User: The target is the macro domain-containing protein VPA0103.

Target sequence: MNAISLVQGDITTAHVDAIVNAANPRMLGGGGVDGAIHRAAGPALINACYAVDDVDGIRCPFGDARITEAGNLNARYVIHAVGPIYDKFADPKTVLESAYQRSLDLALANHCQSVALPAISCGVYGYPPQEAAEVAMAVCQRPEYAALDMRFYLFSEEMLSIWQHALTQH

Starting binder: QNYKAIVSKYGPLNRAEKEDELAKNKAYLADVLEHAADFDSQGYYEEVVSDFKQKIAYLERKLA

Predicted starting complex, target first:
Amino acid sequence: MNAISLVQGDITTAHVDAIVNAANPRMLGGGGVDGAIHRAAGPALINACYAVDDVDGIRCPFGDARITEAGNLNARYVIHAVGPIYDKFADPKTVLESAYQRSLDLALANHCQSVALPAISCGVYGYPPQEAAEVAMAVCQRPEYAALDMRFYLFSEEMLSIWQHALTQH
Amino acid sequence: QNYKAIVSKYGPLNRAEKEDELAKNKAYLADVLEHAADFDSQGYYEEVVSDFKQKIAYLERKLA
């Protein structure tokens, strides 16, 4: 069983090697967790995001992740993960799995030991929280991630309860 | 402070590298201005704009 813990709180307060951002494909900020991360990091983060190669403004496709410096956050890196817009994909589960997998792979490749994660796609992207939590736990429990200390930051008691139920099932 | 970070990042660059960074930062600022509505805070938007303008001003001065 991998080291997975749940925190009710604001992910921007995390003290970890990498903070995972619930990003969009442009990677230049937005609302929700993405906006909070950018505001807390300051302009250094969006500057680093602009430096990521793009094709027609797309820096990170759905299901993928990118890594940058973290600005004023208490982390070495931000990992920008782009989960699915739930209703836009025939198989949103596979896309969400890939976003988590790519994020954790980047954390390992960059010698991270601790990672703070949000509930990817559960904001305006509309992923049903129970299903999203099951995907998150299934990916995070894979043996290749045994070296990581993974901390989910969940803003509400409701989300914490949903993630706790999924964690108990794995 | 912001000026020290700018000098640290761009000061060591040679002329060709400074010219490249200037062109990039001008393009980034133009994109920020075009997408002002995408920012969730006016204060943060203004901070980002100011940061790019300071980088551009520094690079233009050093390349003059």

Expert: All structures and changes in binding described here are predicted, not measured.

User: Predict how target engagement responds to mutating the binder from D to W at position 31, H to Y at 35, D to Y at 40 and D to V at 51.

Expert: Probably much weaker engagement. Binder D31 and D40 originally form salt bridges with target R26 and R39, which neutral aromatics cannot replace. Valine also cannot keep D51's hydrogen bond to target N47. The mutant has no reliable placement, so these losses are inferred.

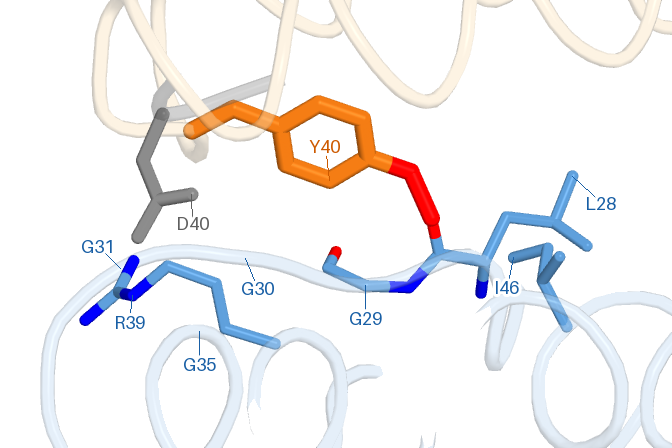
D to Y at position 40 near target R39 and I46, with the old side chain gray, the new orange and target residues blue. Each close-up shows one of several predicted models, with close polar atoms joined by dashes; the discussion ignores those that don't recur across predictions.

User: Would N to Q at position 25, V to E at 48, F to G at 52 and K to R at 55 hurt binding?

Expert: Yes, they're predicted to hurt badly. Binder V48 rests against target P43 and I46, and F52 against target N47 and Y50. Putting a charge on that largely nonpolar surface while removing a ring plausibly undoes the packing.

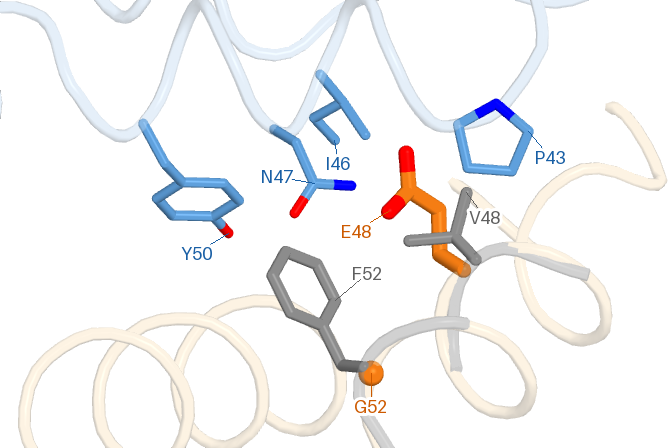
V to E at position 48 and F to G at 52, overlaid on the earlier pose beside target P43, I46, N47 and Y50.

User: Tell me if D to L at position 31 and D to Q at 40 compromise binding.

Expert: Yes, predicted binding is severely compromised. Both mutations remove charges that pair with target arginines, and leucine cannot hydrogen-bond to target Y50. At least one of these aspartates appears important.

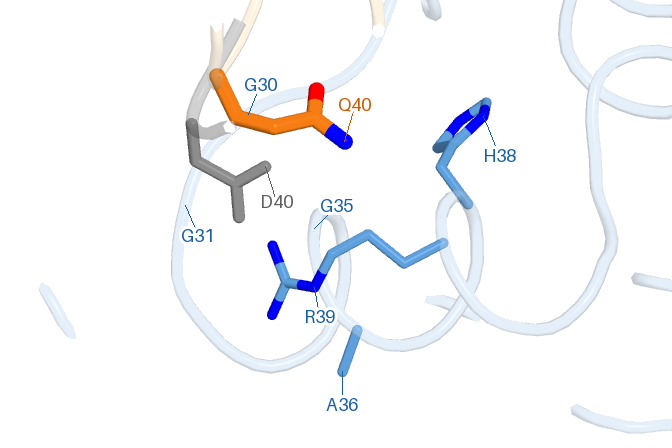
D to Q at position 40, near target H38 and R39.

User: Predict the consequence of D to F at position 51 and F to Y at 52.

Expert: Probably stronger engagement, making this the current lead. Binder F51 lies against target P43 and N47, giving up the aspartate's hydrogen bond to N47. Binder Y52 now supplies one, though the old contact with target Y50 goes. The pair may add nonpolar coverage while keeping the asparagine satisfied.

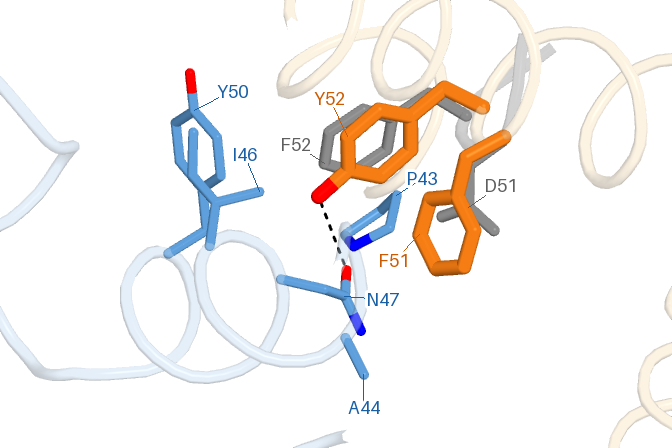
D to F at position 51 and F to Y at 52, beside target P43, N47 and Y50.

User: Would Y to F at position 28, V to M at 32, Y to Q at 44 and E to M at 47 hurt how the binder sticks?

Expert: Yes, a large loss is expected. In the current lead, Y44 spreads across target H38, R39, G42 and P43, a surface glutamine probably covers poorly. Binder Y28 and V32 both meet target Y50, so their replacements could contribute too.

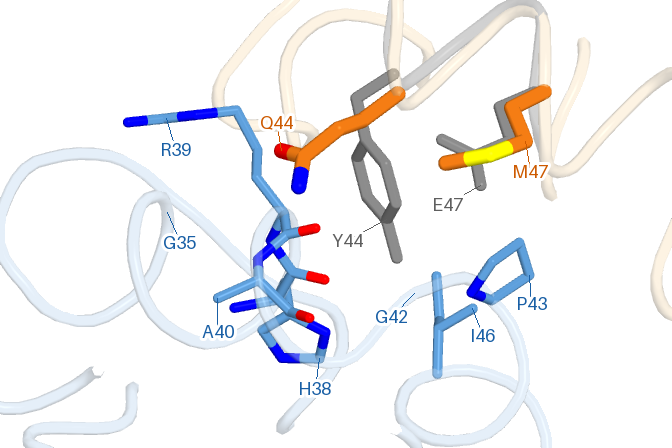
Y to Q at position 44 and E to M at 47, overlaid on the earlier pose near target H38, R39, G42 and P43.

User: Tell me if K to A at position 9, F to L at 39, E to Y at 47 and V to A at 48 compromise binding.

Expert: Yes, modelled binding falls sharply. Binder F39 and V48 both touch target I46, while E47 and V48 touch target P43. No dependable complex emerges, but smaller side chains at 39 and 48 could leave this patch underpacked.

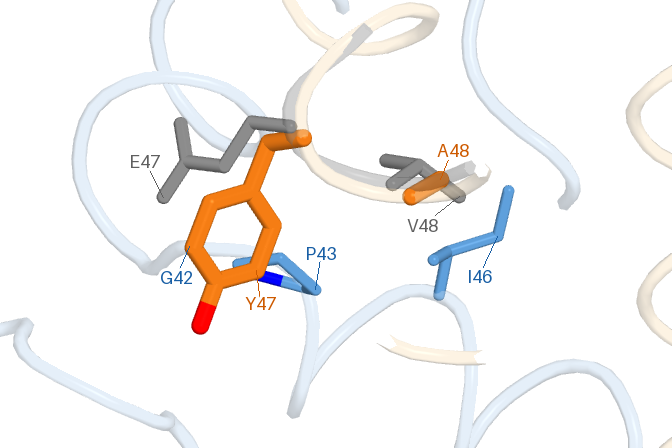
E to Y at position 47 and V to A at 48, overlaid on the earlier pose beside target P43 and I46.

User: Predict the effect of D to T at position 31, F to L at 39, E to R at 47 and Y to L at 52.

Expert: Probably far weaker engagement. The current lead hydrogen-bonds through D31 to target Y50 and through Y52 to target N47. Threonine may not preserve the first bond, leucine cannot make the second, and two packing rings disappear.

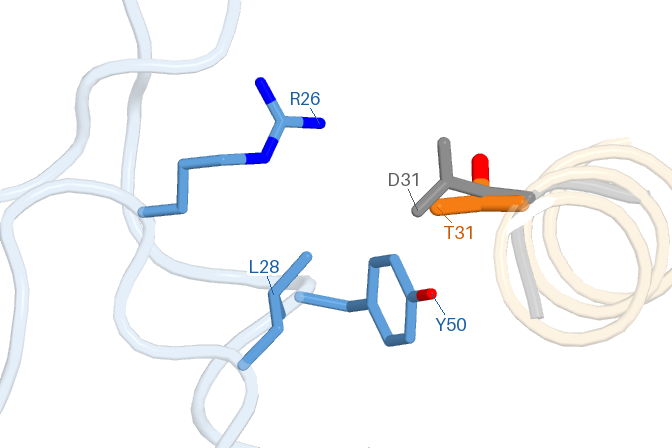
D to T at position 31, overlaid on the earlier pose near target R26, L28 and Y50.

User: Would D to Y at position 31, H to D at 35, D to T at 40 and F to H at 51 hurt?

Expert: Yes, they should hurt considerably. Threonine cannot keep binder D40's salt bridge to target R39, and a bulky ring replaces D31 beside target Y50. The new aspartate at 35, where histidine only grazes target R26, apparently fails to compensate.

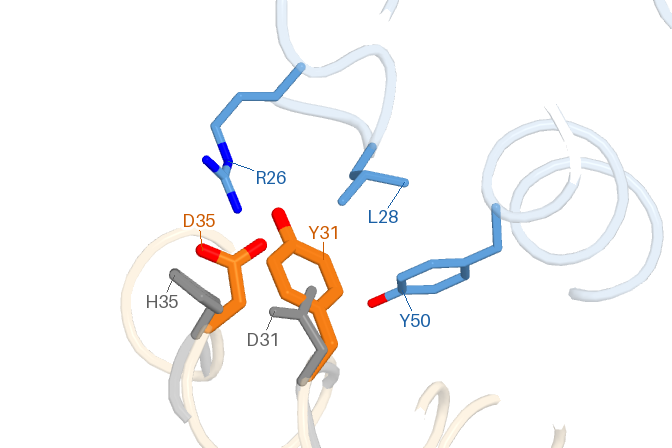
D to Y at position 31 and H to D at 35, overlaid on the earlier pose near target R26 and Y50.

User: Tell me if D to S at position 31 and E to P at 47 compromise binding.

Expert: Yes, heavily, by prediction. Serine may be too short to keep binder D31's hydrogen bond to target Y50. Proline could also distort the binder's third helix where E47 meets target P43.

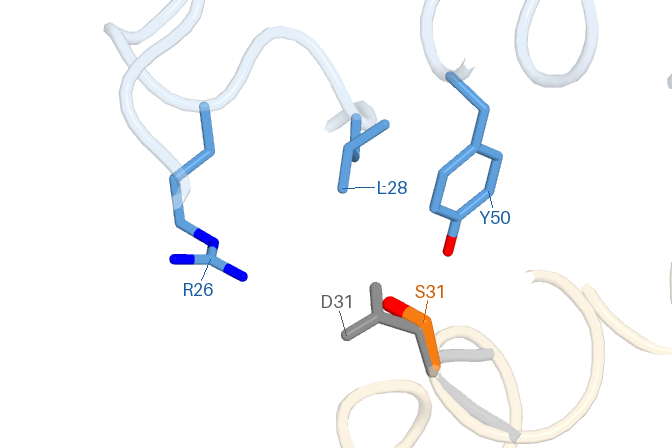
D to S at position 31, overlaid on the earlier pose near target R26 and Y50.

User: Predict the consequence of Y to F at position 3, I to Y at 6, N to Q at 25 and K to F at 55.

Expert: Probably stronger engagement, and this mutant becomes the current lead. Binder positions 6 and 25 previously lack stable contacts; now the longer Y6 and Q25 both hydrogen-bond to target N47, and Y6 leans on target A44. Binder K9 also gains a salt bridge with target E69. Binder F3 and F55 make little or no contact, so added reach at 6 and 25 is a plausible explanation, though no mutation is isolated.

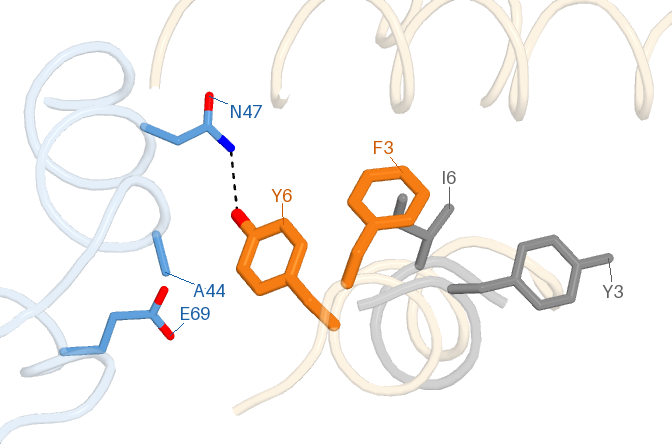
I to Y at position 6 and Y to F at 3, with the old binder overlaid on the new pose near target A44, N47 and E69.

User: Would S to G at position 41, V to A at 48, F to N at 51 and F to L at 55 hurt binding?

Expert: Yes, they're predicted to hurt greatly. Binder V48 and F51 together cover target P43, I46 and N47, which small alanine and polar asparagine probably do less well. The other two positions only brush the target.

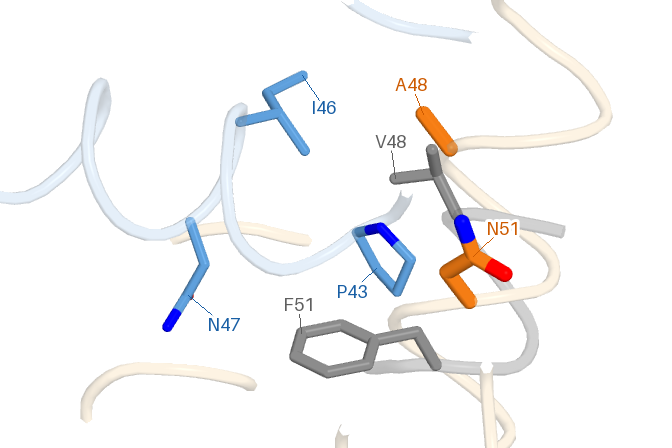
F to N at position 51 and V to A at 48, beside target P43, I46 and N47.

User: Tell me if Q to E at position 42 and E to M at 47 compromise binding.

Expert: No, predicted binding is about the same, and the current lead stays. Binder position 42 has no lasting contact either way, and M47 rests on target P43 as glutamate does. That contact seems not to need a charge.

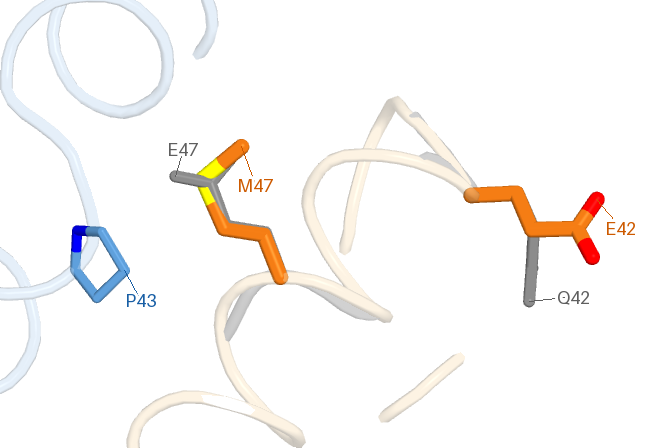
E to M at position 47 and Q to E at 42, with target P43.

User: Predict the effect of A to G at position 23 and A to R at 27.

Expert: Probably no real change in engagement. Both sit in the binder's second helix, without persistent target contact before or after. Neither is carried forward.

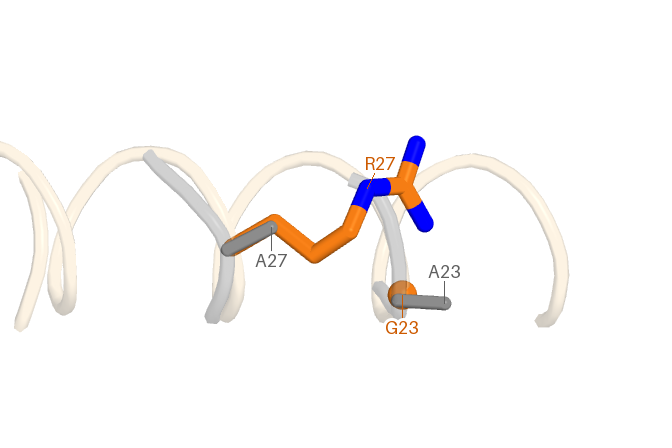
A to G at position 23 and A to R at 27, with no target residue close enough to draw.

User: Would D to E at position 31 and E to D at 47 hurt how the binder sticks?

Expert: Yes, they're predicted to hurt. Binder E31 still touches target Y50 but loses the hydrogen bond to it and the salt bridge to target R26, while the shorter D47 scarcely reaches target P43. Hydrogen bonds from binder V32 to target Y50 and binder Y44 to target G42 also go, as does binder H35's contact with R26. With charges unchanged, side-chain length appears to matter.

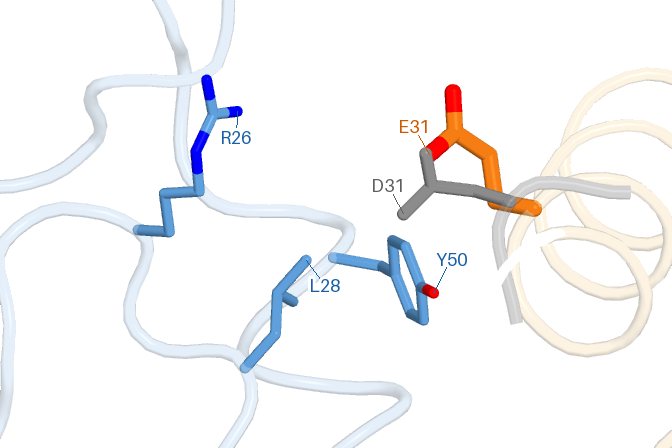
D to E at position 31, near target R26, L28 and Y50.

User: Tell me if Q to M at position 1, D to E at 31, E to W at 47 and F to L at 51 compromise binding.

Expert: Yes, computed binding is far weaker. The bound arrangement is uncertain, but glutamate may again fit poorly against target R26 and Y50, while tryptophan and leucine could disturb packing around target P43.

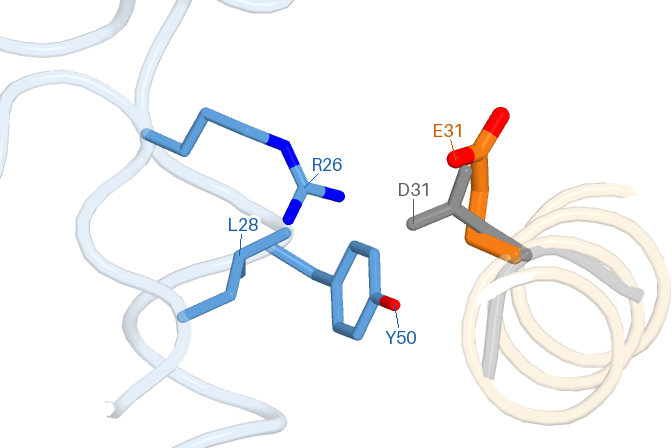
D to E at position 31, overlaid on the earlier pose near target R26 and Y50.

User: Predict the consequence of F to D at position 51 and Y to F at 52.

Expert: Probably much weaker engagement. With the starting residues restored, binder D51 touches target P43 and F52 shifts to target I46 and Y50, so neither holds target N47. Binder Y44 also loses its hydrogen bonds to the backbone of target H38 and G42. Extra packing by binder Y6 apparently cannot make up the difference.

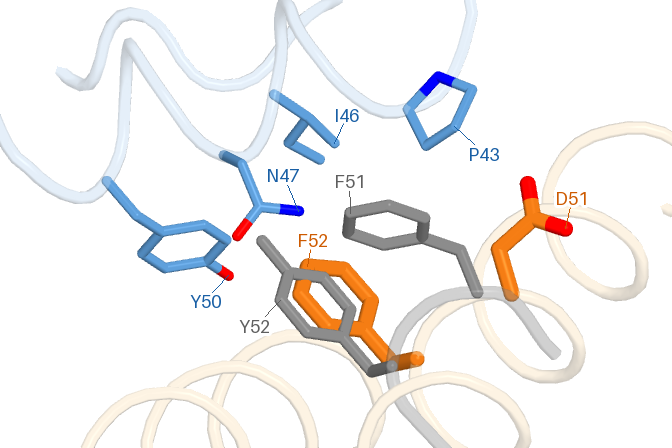
Y to F at position 52 and F to D at 51, beside target P43, I46, N47 and Y50.

User: Would Y to D at position 6 and S to D at 41 hurt binding?

Expert: Yes, a steep drop is expected. Binder position 6 loses its contacts with target A44 and N47 and brings a negative charge near target E69, probably causing repulsion. Binder D41 settles against target R39, which serine only skims, but forms no salt bridge.

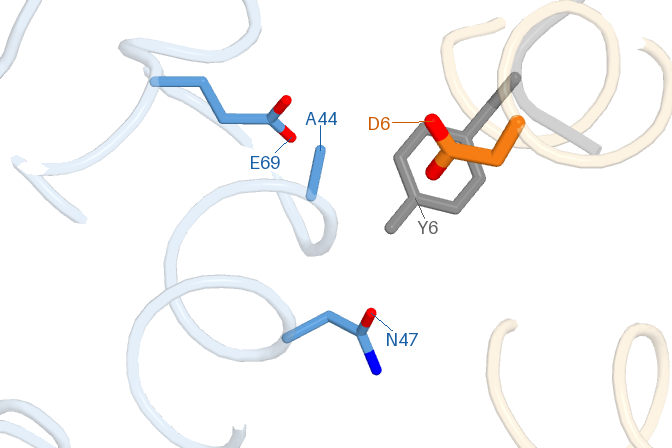
Y to D at position 6, near target A44, N47 and E69.

User: Which design is best overall?

Expert: The current lead, predicted to bind far better than the start, with binder mutations to F3, Y6, Q25, F51, Y52 and F55.

Its sequence: QNFKAYVSKYGPLNRAEKEDELAKQKAYLADVLEHAADFDSQGYYEEVVSFYKQFIAYLERKLA

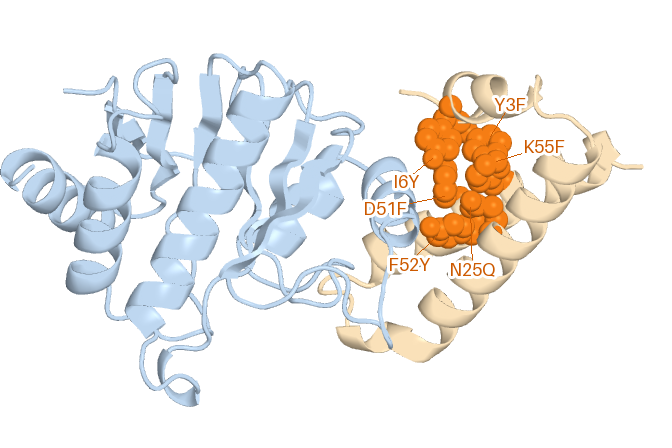
The final complex, with the target pale blue, the binder pale orange and side chains that differ from the start as orange spheres.

User: What does this target want from a binder?

Expert: The predictions favor nonpolar packing flanked by charge pairs. Binder F39, V48 and F51 cover the patch around target P43 and I46, and binder Y28 and V32 meet target Y50. Binder Y44 offers a ring and hydrogen bonds to the target's backbone, while binder Y6, Q25 and Y52 reach target N47 with neutral polar groups. For charge, binder D31 and D38 pair with target R26, D40 with target R39, and K9 with target E69.

Because mutations come in groups, single-position preferences are inferred. The predictions disfavor replacing binder D31, even with glutamate, neutralizing D40, shrinking the packing residues or making them polar, and placing an acid near target E69. They tolerate methionine at binder position 47 and the substitutions tried at 23, 27 and 42.